# A nanobody against NADH-quinone oxidoreductase subunit E

A lone histidine marked one edge of the binding site on NADH-quinone oxidoreductase subunit E. Beside it lay helices bearing greasy and charged side chains, and beyond them the target's N-terminal tail. All structures here came from modelling, and the effects on binding were predicted from those interfaces, not measured.

Target sequence: MKGKEEQFSFTSENLKKAKKFIEVYPKGKEGSAVMPLLYLVQEQCGWVPEPAMCYVADMLHIPHIRVYEVANFYTMYNLKPVGKYLIRVCRTTPCWLCSSEEILNTFKKKLGINIGETTKNNLFTLKEVECFGACVNAPVVQINNDFYENLTPEKVESIIAELSNK

Starting nanobody: QVQLVESGGGLVQAGGSLRLSCGASGTILDDDIAGWYRQASGKQRELVASIIILDRTAYADSVKGRFTISRDNAKNTVYLQMNSLKPEDTAVYYCKAYLSSYYNPGAYWGQGTQVTVSS

Backbone model:
């Protein structure tokens, strides 16, 4: 058996959470828990690696391709390692009209990366999202669990400087 | 160090029974996913039976009704009871378990035990 360095399983704490997600489904219907389990994988290691997809498939007794399809269909899952700060820029039409493209370009220029990329020091990852549901205060960016609203290029530069110094 | 060791394989006549055992050292299997796989000569390894979370079990269609997977936590052992064996069941049988240990996460395999079913 090769490839032990890329193995995954839940911690004891997360295994308890996984049991709670699965127990509400009848025997043979465990596959209905695939989405919350993939989210739990992402909570544990920041993203959803392929070994974790295999682990979830075996846990739920469903085809590995089925888990892969779900992980790739939904944008909430990170399928590549992410940096310490995950920056999500809204790209819906209302946000675009309120200069979200300028905000996105400021992040790209200041960080030296494109969408879907991580800085070389593993500090920042830049992504786009369809909508946060808070477009009335556009431009809006989410960094990890924090929302930043009514952004300008100057505010973006300040945020990057502040997070880089932590 | 974690080791999985299979035992109980051998030669048996068609229609007979065997009980495979998978023991673990260096860890406890009582709340982990465990299963039996088999690989016939020239074929891909396939899942035969598994125990998943909440002690729910699942079986390949080819063995349903004939094979039973079980766990004895006191002995730290997972079993595969194989009844009504057919020549098509001839294969090397492997035990697999996932561990929840923070220091040793992931899947572990045993070395395999040969099962041969003669007609």
């Amino acid at each position: 058996m090769k490839g032990k360095e890329e193995q995954f399983s839940f911690t004891s704490e997360n295994l308890k959470k996984a049991k709670k997600f699965i127990e509400v489904y009848p025997k043979g219907k465990e596959g209905s828990a695939v989405m919350p389990l993939l989210y739990l994988v992402q909570e544990q290691c920041g993203w959803v690696p392929e070994p974790a997809m295999c682990y979830v498939a075996d846990m739920l007794h469903i085809p590995h391709i089925r888990v892969y399809e779900v992980a790739n269909f939904y944008t909430m899952y990170n399928l590549k390692p992410v940096g310490k700060y995950l920056i999500r820029v809204c790209r819906t039409t209302p946000c675009w009209l309120c200069s979200s493209e300028e905000i996105l370009n400021t992040f790209k220029k200041k960080l030296g990366i494109n969408i879907g990329e991580t800085t070389k020091n593993n500090l920042f990852t830049l992504k786009e999202v369809e909508c946060f549901g808070a477009c009335v205060n556009a431009p809006v960016v989410q960094i990890n669990n924090d929302f930043y609203e009514n952004l300008t290029p100057e505010k973006v530069e300040s945020i990057i400087a502040e997070l880089s110094n932590k | 160090q974690v080791q999985l060791v299979e035992s109980g394989g051998g030669l048996v006549q068609a229609g007979g029974s065997l009980r495979l055992s998978c023991g673990a050292s260096g860890t406890i299997l009582d709340d982990d996913i465990a299963g039996w796989y088999r690989q016939a000569s020239g074929k891909q390894r396939e899942l035969v039976a598994s125990i998943i979370i909440l002690d729910r079990t699942a079986y390949a269609d080819s063995v349903k009704g004939r094979f039973t997977i079980s766990r004895d936590n006191a002995k730290n052992t997972v079993y595969l009871q194989m009844n009504s064996l057919k020549p098509e069941d001839t294969a090397v049988y492997y035990c697999k378990a996932y561990l929840s240990s923070y220091y040793n996460p992931g899947a572990y395999w045993g070395q395999g035990t040969q099962v041969t079913v003669s007609s």

Residues are numbered sequentially along each chain, not by an antibody scheme. Each mutant was compared with the parent, meaning the best design up to that point.

## CDR2 and the rim of the site

The first mutant had glutamine in place of the binder's Arg56. The arginine had formed a salt bridge with target Glu30, hydrogen-bonded to the backbone of Tyr25 and Pro26, and rested against Lys27. Predicted affinity decreased. The mutant had no reliable pose, but glutamine is shorter and neutral, so it probably could not serve both the acid and the backbone.

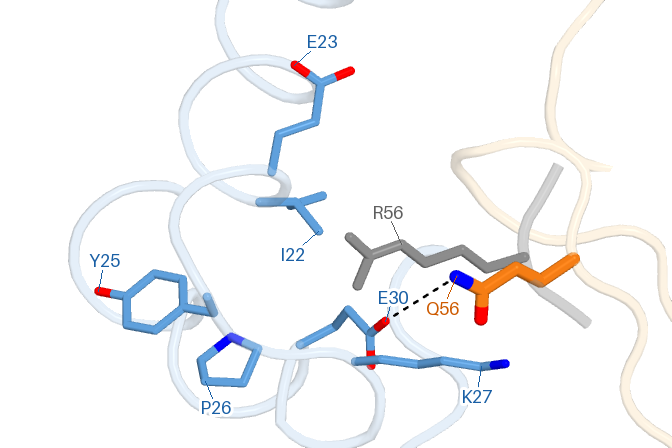
Glutamine in place of Arg56 near target Tyr25, Pro26, Lys27 and Glu30, with the old side chain gray, the new one orange and the target's residues blue. These views use one predicted model apiece and draw its polar contacts as dashes; only those that persist from model to model count as bonds in the text.

Tyrosine went in place of the binder's Ser50, which had only grazed target His61. This mutant came out far behind in the prediction, and its placement was uncertain. A large ring may not have fitted where the serine approached the histidine.

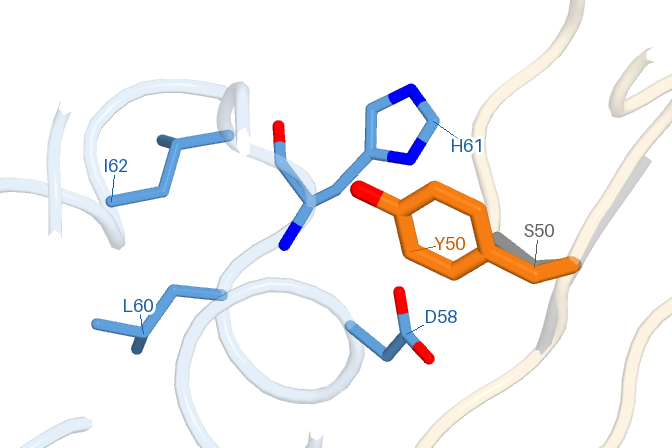
Tyrosine in place of Ser50, laid onto the parent's pose near target Asp58 and His61.

## CDR3, the helices and the tail

The binder's Tyr98 lay against target Tyr55 and Asp58 and hydrogen-bonded to the latter. With methionine in its place, the modelled interaction got much weaker. No dependable pose emerged. Methionine is hydrophobic but offers neither a flat ring nor a hydroxyl, and either loss could have mattered.

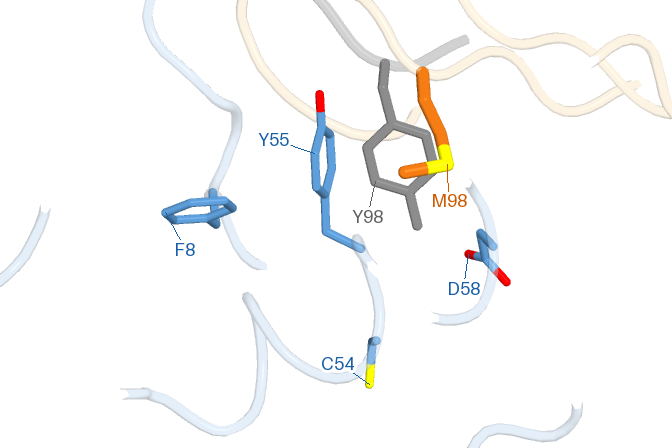
Methionine in place of Tyr98, near target Tyr55 and Asp58.

Arginine was tried in place of Ser100, a binder residue that brushed target Ser9 through Ser12 and Leu15. The substitution was predicted to diminish binding, and the model could not position the mutant with confidence. Those neighbors offered no acidic partner for a long, positive side chain.

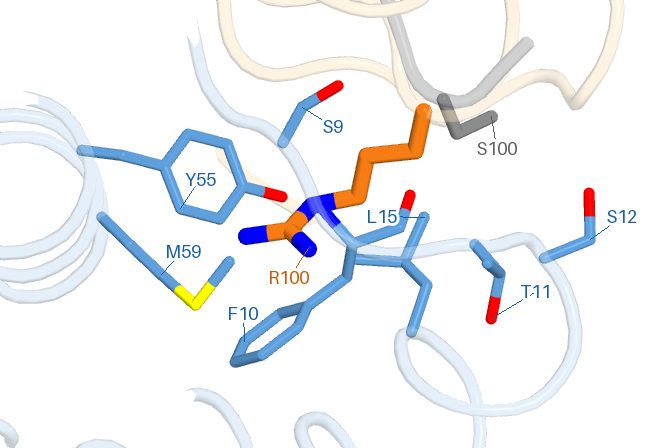
Arginine in place of Ser100, laid onto the parent's pose near target Ser9, Phe10, Thr11, Ser12 and Leu15.

Leucine took the place of the binder's Gly106, whose backbone hydrogen-bonded to target Ser9. By the model, this mutant was much less likely to bind. Its pose was unresolved, though a side chain here might have crowded the tail or strained a turn that needed glycine's flexibility.

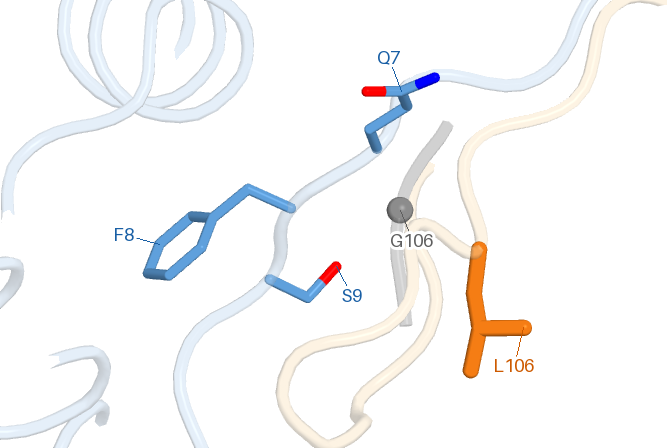
Leucine in place of Gly106, beside target Gln7, Phe8 and Ser9.

Asparagine in place of Gly106 tested the same backbone link to Ser9 with a polar residue. The modelled interaction got weaker, again without a trustworthy pose. Asparagine tolerates glycine-like backbone angles better than most residues, which might explain why it cost less than leucine.

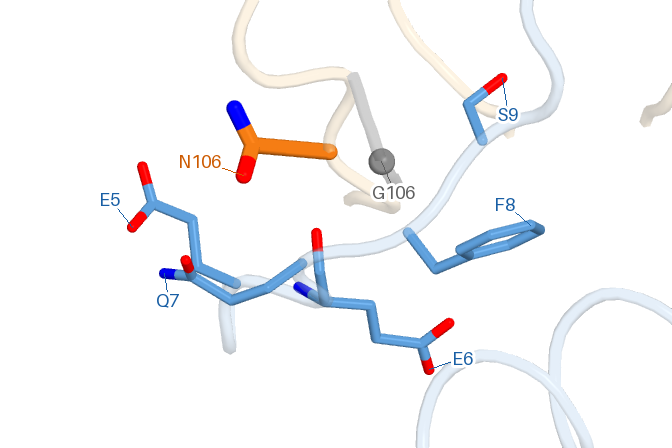
Asparagine in place of Gly106, beside target Gln7, Phe8 and Ser9.

Phenylalanine in place of the binder's Tyr98 kept the ring that had met target Tyr55 but removed the hydroxyl available to Asp58. It came out behind in the prediction, though by less than methionine. No firm pose was found, but the comparison suggested that both ring and hydroxyl contributed in this parent.

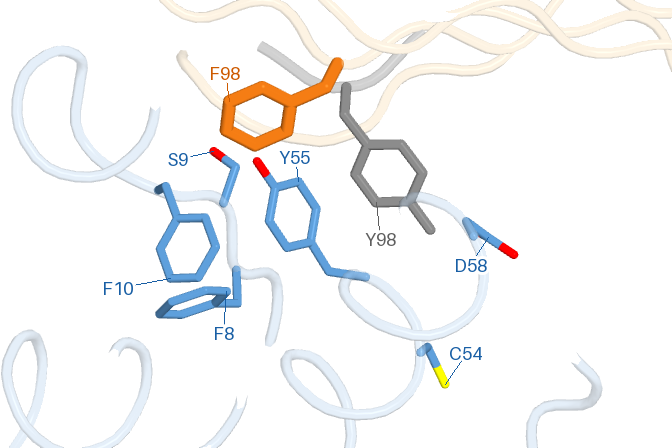
Phenylalanine in place of Tyr98, laid onto the parent's pose near target Tyr55 and Asp58.

## CDR2 along the helix

The binder's Leu54 rested on target Lys19 and Glu23. Tryptophan in its place lowered predicted affinity and left the binding geometry unclear. Leucine could nestle against the carbon stems of those charged residues, whereas a rigid indole was perhaps too broad.

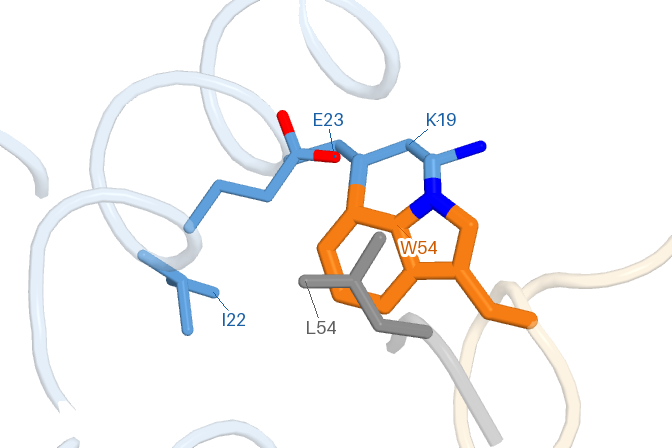
Tryptophan in place of Leu54, near target Lys19, Ile22 and Glu23.

## Charged side chains in CDR3

Glutamate went in place of the binder's Tyr98, the ring facing target Tyr55 and Asp58. Predicted affinity decreased sharply, and the model settled on no convincing arrangement. Besides removing the ring, the substitution probably put like charges side by side at Asp58.

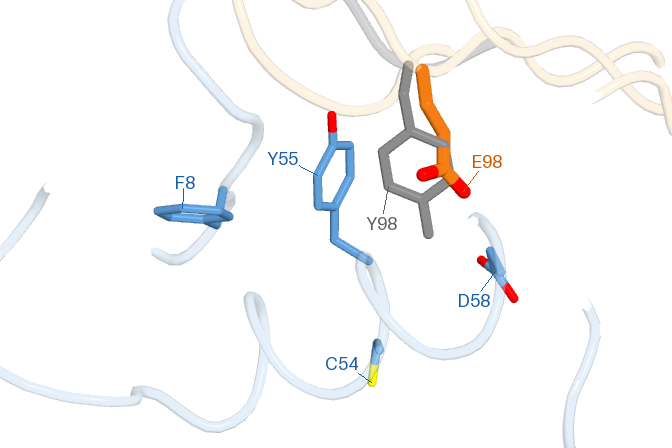
Glutamate in place of Tyr98, laid onto the parent's pose near target Tyr55 and Asp58.

Arginine in place of Tyr98 brought the opposite charge to the same two target residues. It too was predicted to diminish binding greatly, with no credible pose. A possible salt bridge to Asp58 apparently could not stand in for the ring, since every nonaromatic replacement had fared worse than phenylalanine.

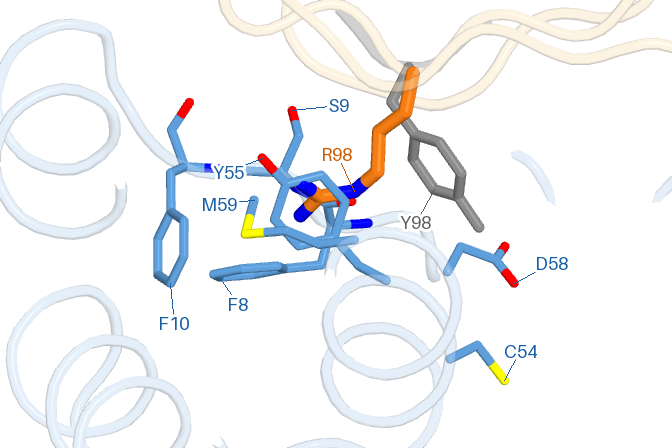
Arginine in place of Tyr98, laid onto the parent's pose near target Tyr55, Asp58 and Met59.

Aspartate was put in place of Gly106, the binder's backbone partner for target Ser9. The mutant fell far behind in the prediction and could not be placed reliably. With hydrophobic, polar and acidic replacements all unfavorable, the position seemed to need glycine's smallness or flexibility.

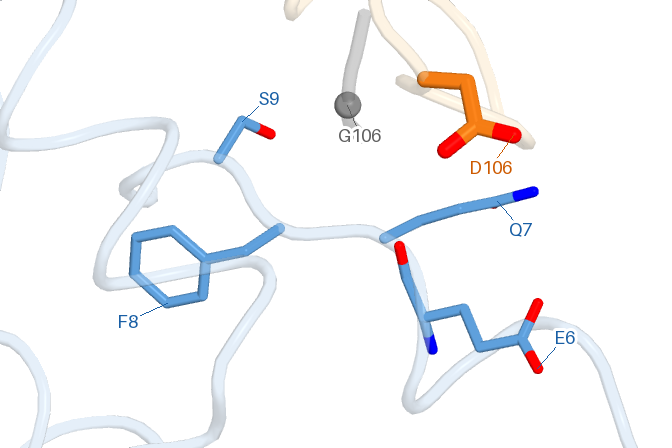
Aspartate in place of Gly106, beside target Glu6, Gln7, Phe8 and Ser9.

Aspartate also went in place of the binder's Asn104, which had made no lasting contact with the target. The modelled interaction got much stronger, and this mutant became the parent. Asp104 lay against target Lys4 and formed a salt bridge with it, and the pose shifted. Binder Asp32 now touched and hydrogen-bonded to target Tyr55, and Ile33 reached target Asp58, while binder Lys96 and Tyr98 both let go of Asp58. The new charge pair plausibly anchored the tail, although the wider rearrangement may have shared in the gain.

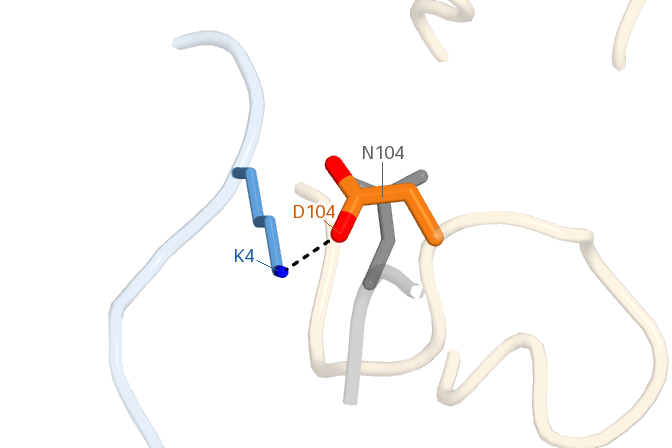
Aspartate in place of Asn104, with target Lys4.

## The hydrophobic patch under CDR1 and CDR2

In the parent carrying Asp104, binder Ile52 sat against target Met59 and His61. Leucine in its place made the nanobody far less likely to bind, by the model. Leu52 only skimmed those residues and Asp58. Binder Ser50 lost its packing and hydrogen bond with His61, and Ile53 left target Leu15, while Lys96 and Tyr98 returned to Asp58. The two side chains are isomers, so the position of the branch probably determined the fit.

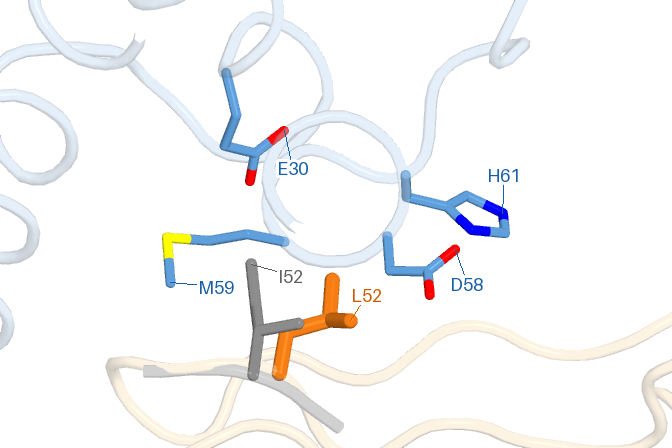
Leucine in place of Ile52, near target Asp58, Met59 and His61.

Lysine replaced the binder's Ile33, which had fitted against target Tyr55, Asp58 and Met59. A steep decrease in predicted affinity followed, and the pose became indeterminate. Despite the nearby acid, a flexible, charged chain was probably a poor filler for this largely hydrophobic spot.

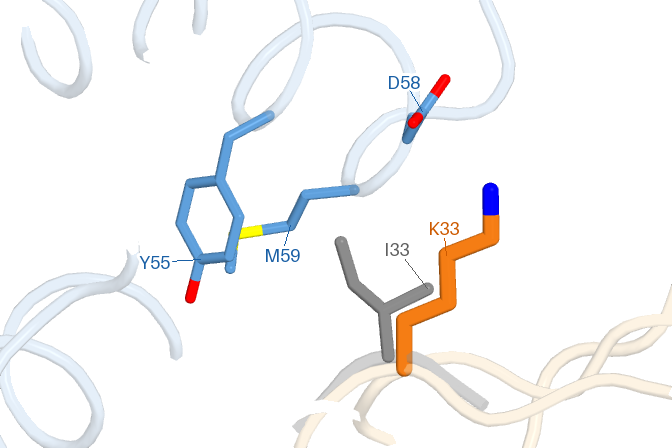
Lysine in place of Ile33, near target Tyr55, Asp58 and Met59.

Methionine in place of Ile33 presented an uncharged chain to those same target residues. The modelled interaction got much weaker. Met33 kept only the Asp58 contact, and packing was also lost between binder Ser50 and target His61, Ile53 and target Ile22, and Ala107 and target Gln7. Together with the lysine result, this implied a need for a compact, branched shape beyond mere hydrophobicity.

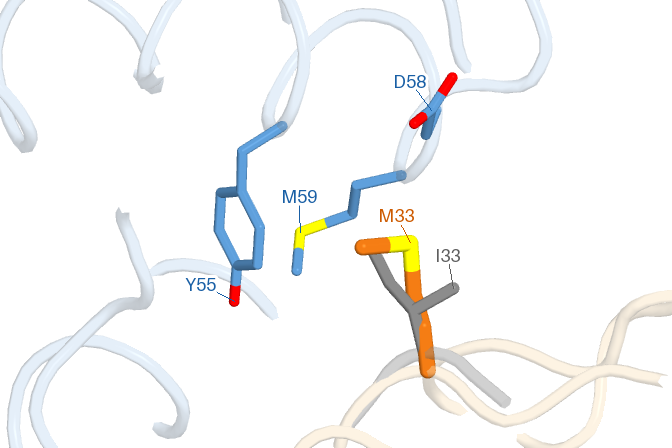
Methionine in place of Ile33, near target Tyr55, Asp58 and Met59.

Valine was tried in place of the binder's Ile53, which touched target Leu15, Ala18, Lys19, Ile22 and Met59. The substitution was predicted to boost binding and was carried forward with Asp104 in the new parent. Val53 kept these contacts except the one with Ala18. The contacts alone did not explain the gain, though a smaller branched residue may have seated more easily.

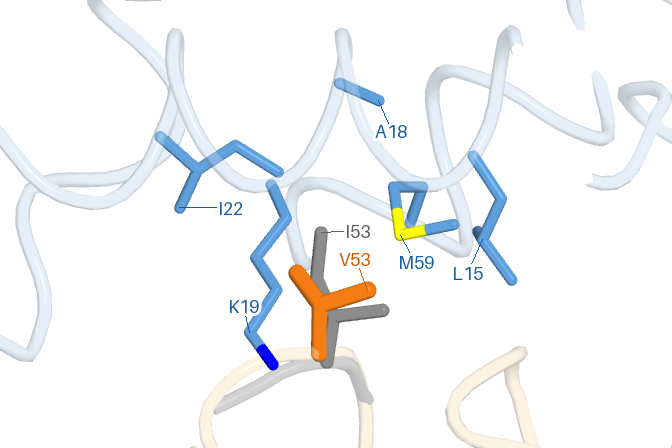
Valine in place of Ile53, among target Leu15, Ala18, Lys19, Ile22 and Met59.

## CDR3 at the target's N-terminus

Threonine went in place of the binder's Tyr108, which leaned on target Lys4. This mutant came out far behind its parent in the prediction. Thr108 held no persistent contact, Asp104 stopped packing against Lys4, and Ser50 no longer rested on target His61. Binder Lys96 traded its salt bridge with target Glu5 for one with Asp58, to which Tyr98 again hydrogen-bonded. The ring had probably supported the lysine's carbon chain and helped hold the tail in position.

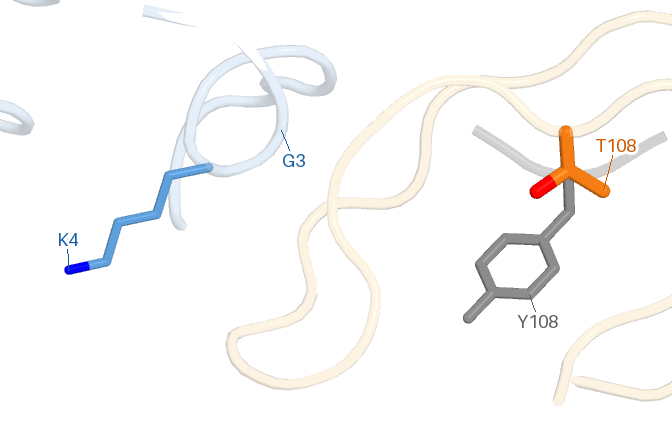
Threonine in place of Tyr108, near target Gly3 and Lys4.

## What the target wants from a binder

The best design had aspartate in place of Asn104 and valine in place of Ile53. It came out far ahead of the starting nanobody in the prediction, with moderate confidence in its modelled interface.

Final nanobody: QVQLVESGGGLVQAGGSLRLSCGASGTILDDDIAGWYRQASGKQRELVASIIVLDRTAYADSVKGRFTISRDNAKNTVYLQMNSLKPEDTAVYYCKAYLSSYYDPGAYWGQGTQVTVSS

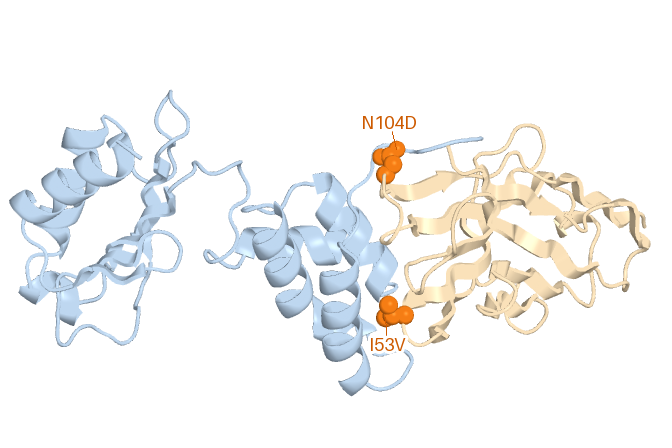
The whole final complex, with the target pale blue, the binder pale orange and the side chains that differ from the start as orange spheres.

The predictions favored compact, branched hydrophobic residues on the patch around target Leu15, Ile22, Tyr55 and Met59: isoleucine at binder positions 33 and 52, valine at 53, and leucine alongside at 54. At the rim they favored a small Ser50 beside target His61, and Arg56 to reach target Glu30 and the nearby backbone.

On the target's tail, the predictions favored an acid at binder position 104 and an aromatic ring at 108, both meeting Lys4. Binder Ala107 and Trp109 added backbone hydrogen bonds to the tail, though neither was varied. Tyrosine at 98, against target Tyr55, and glycine at 106 beat every replacement, but were tested only before the pose shifted.

The predictions argued against extra bulk at binder positions 50, 54, 100 and 106, against long flexible chains at 33, and against losing the rings at 98 and 108. They also gave no support to placing a positive charge at 33 or 98 simply because target Asp58 was near.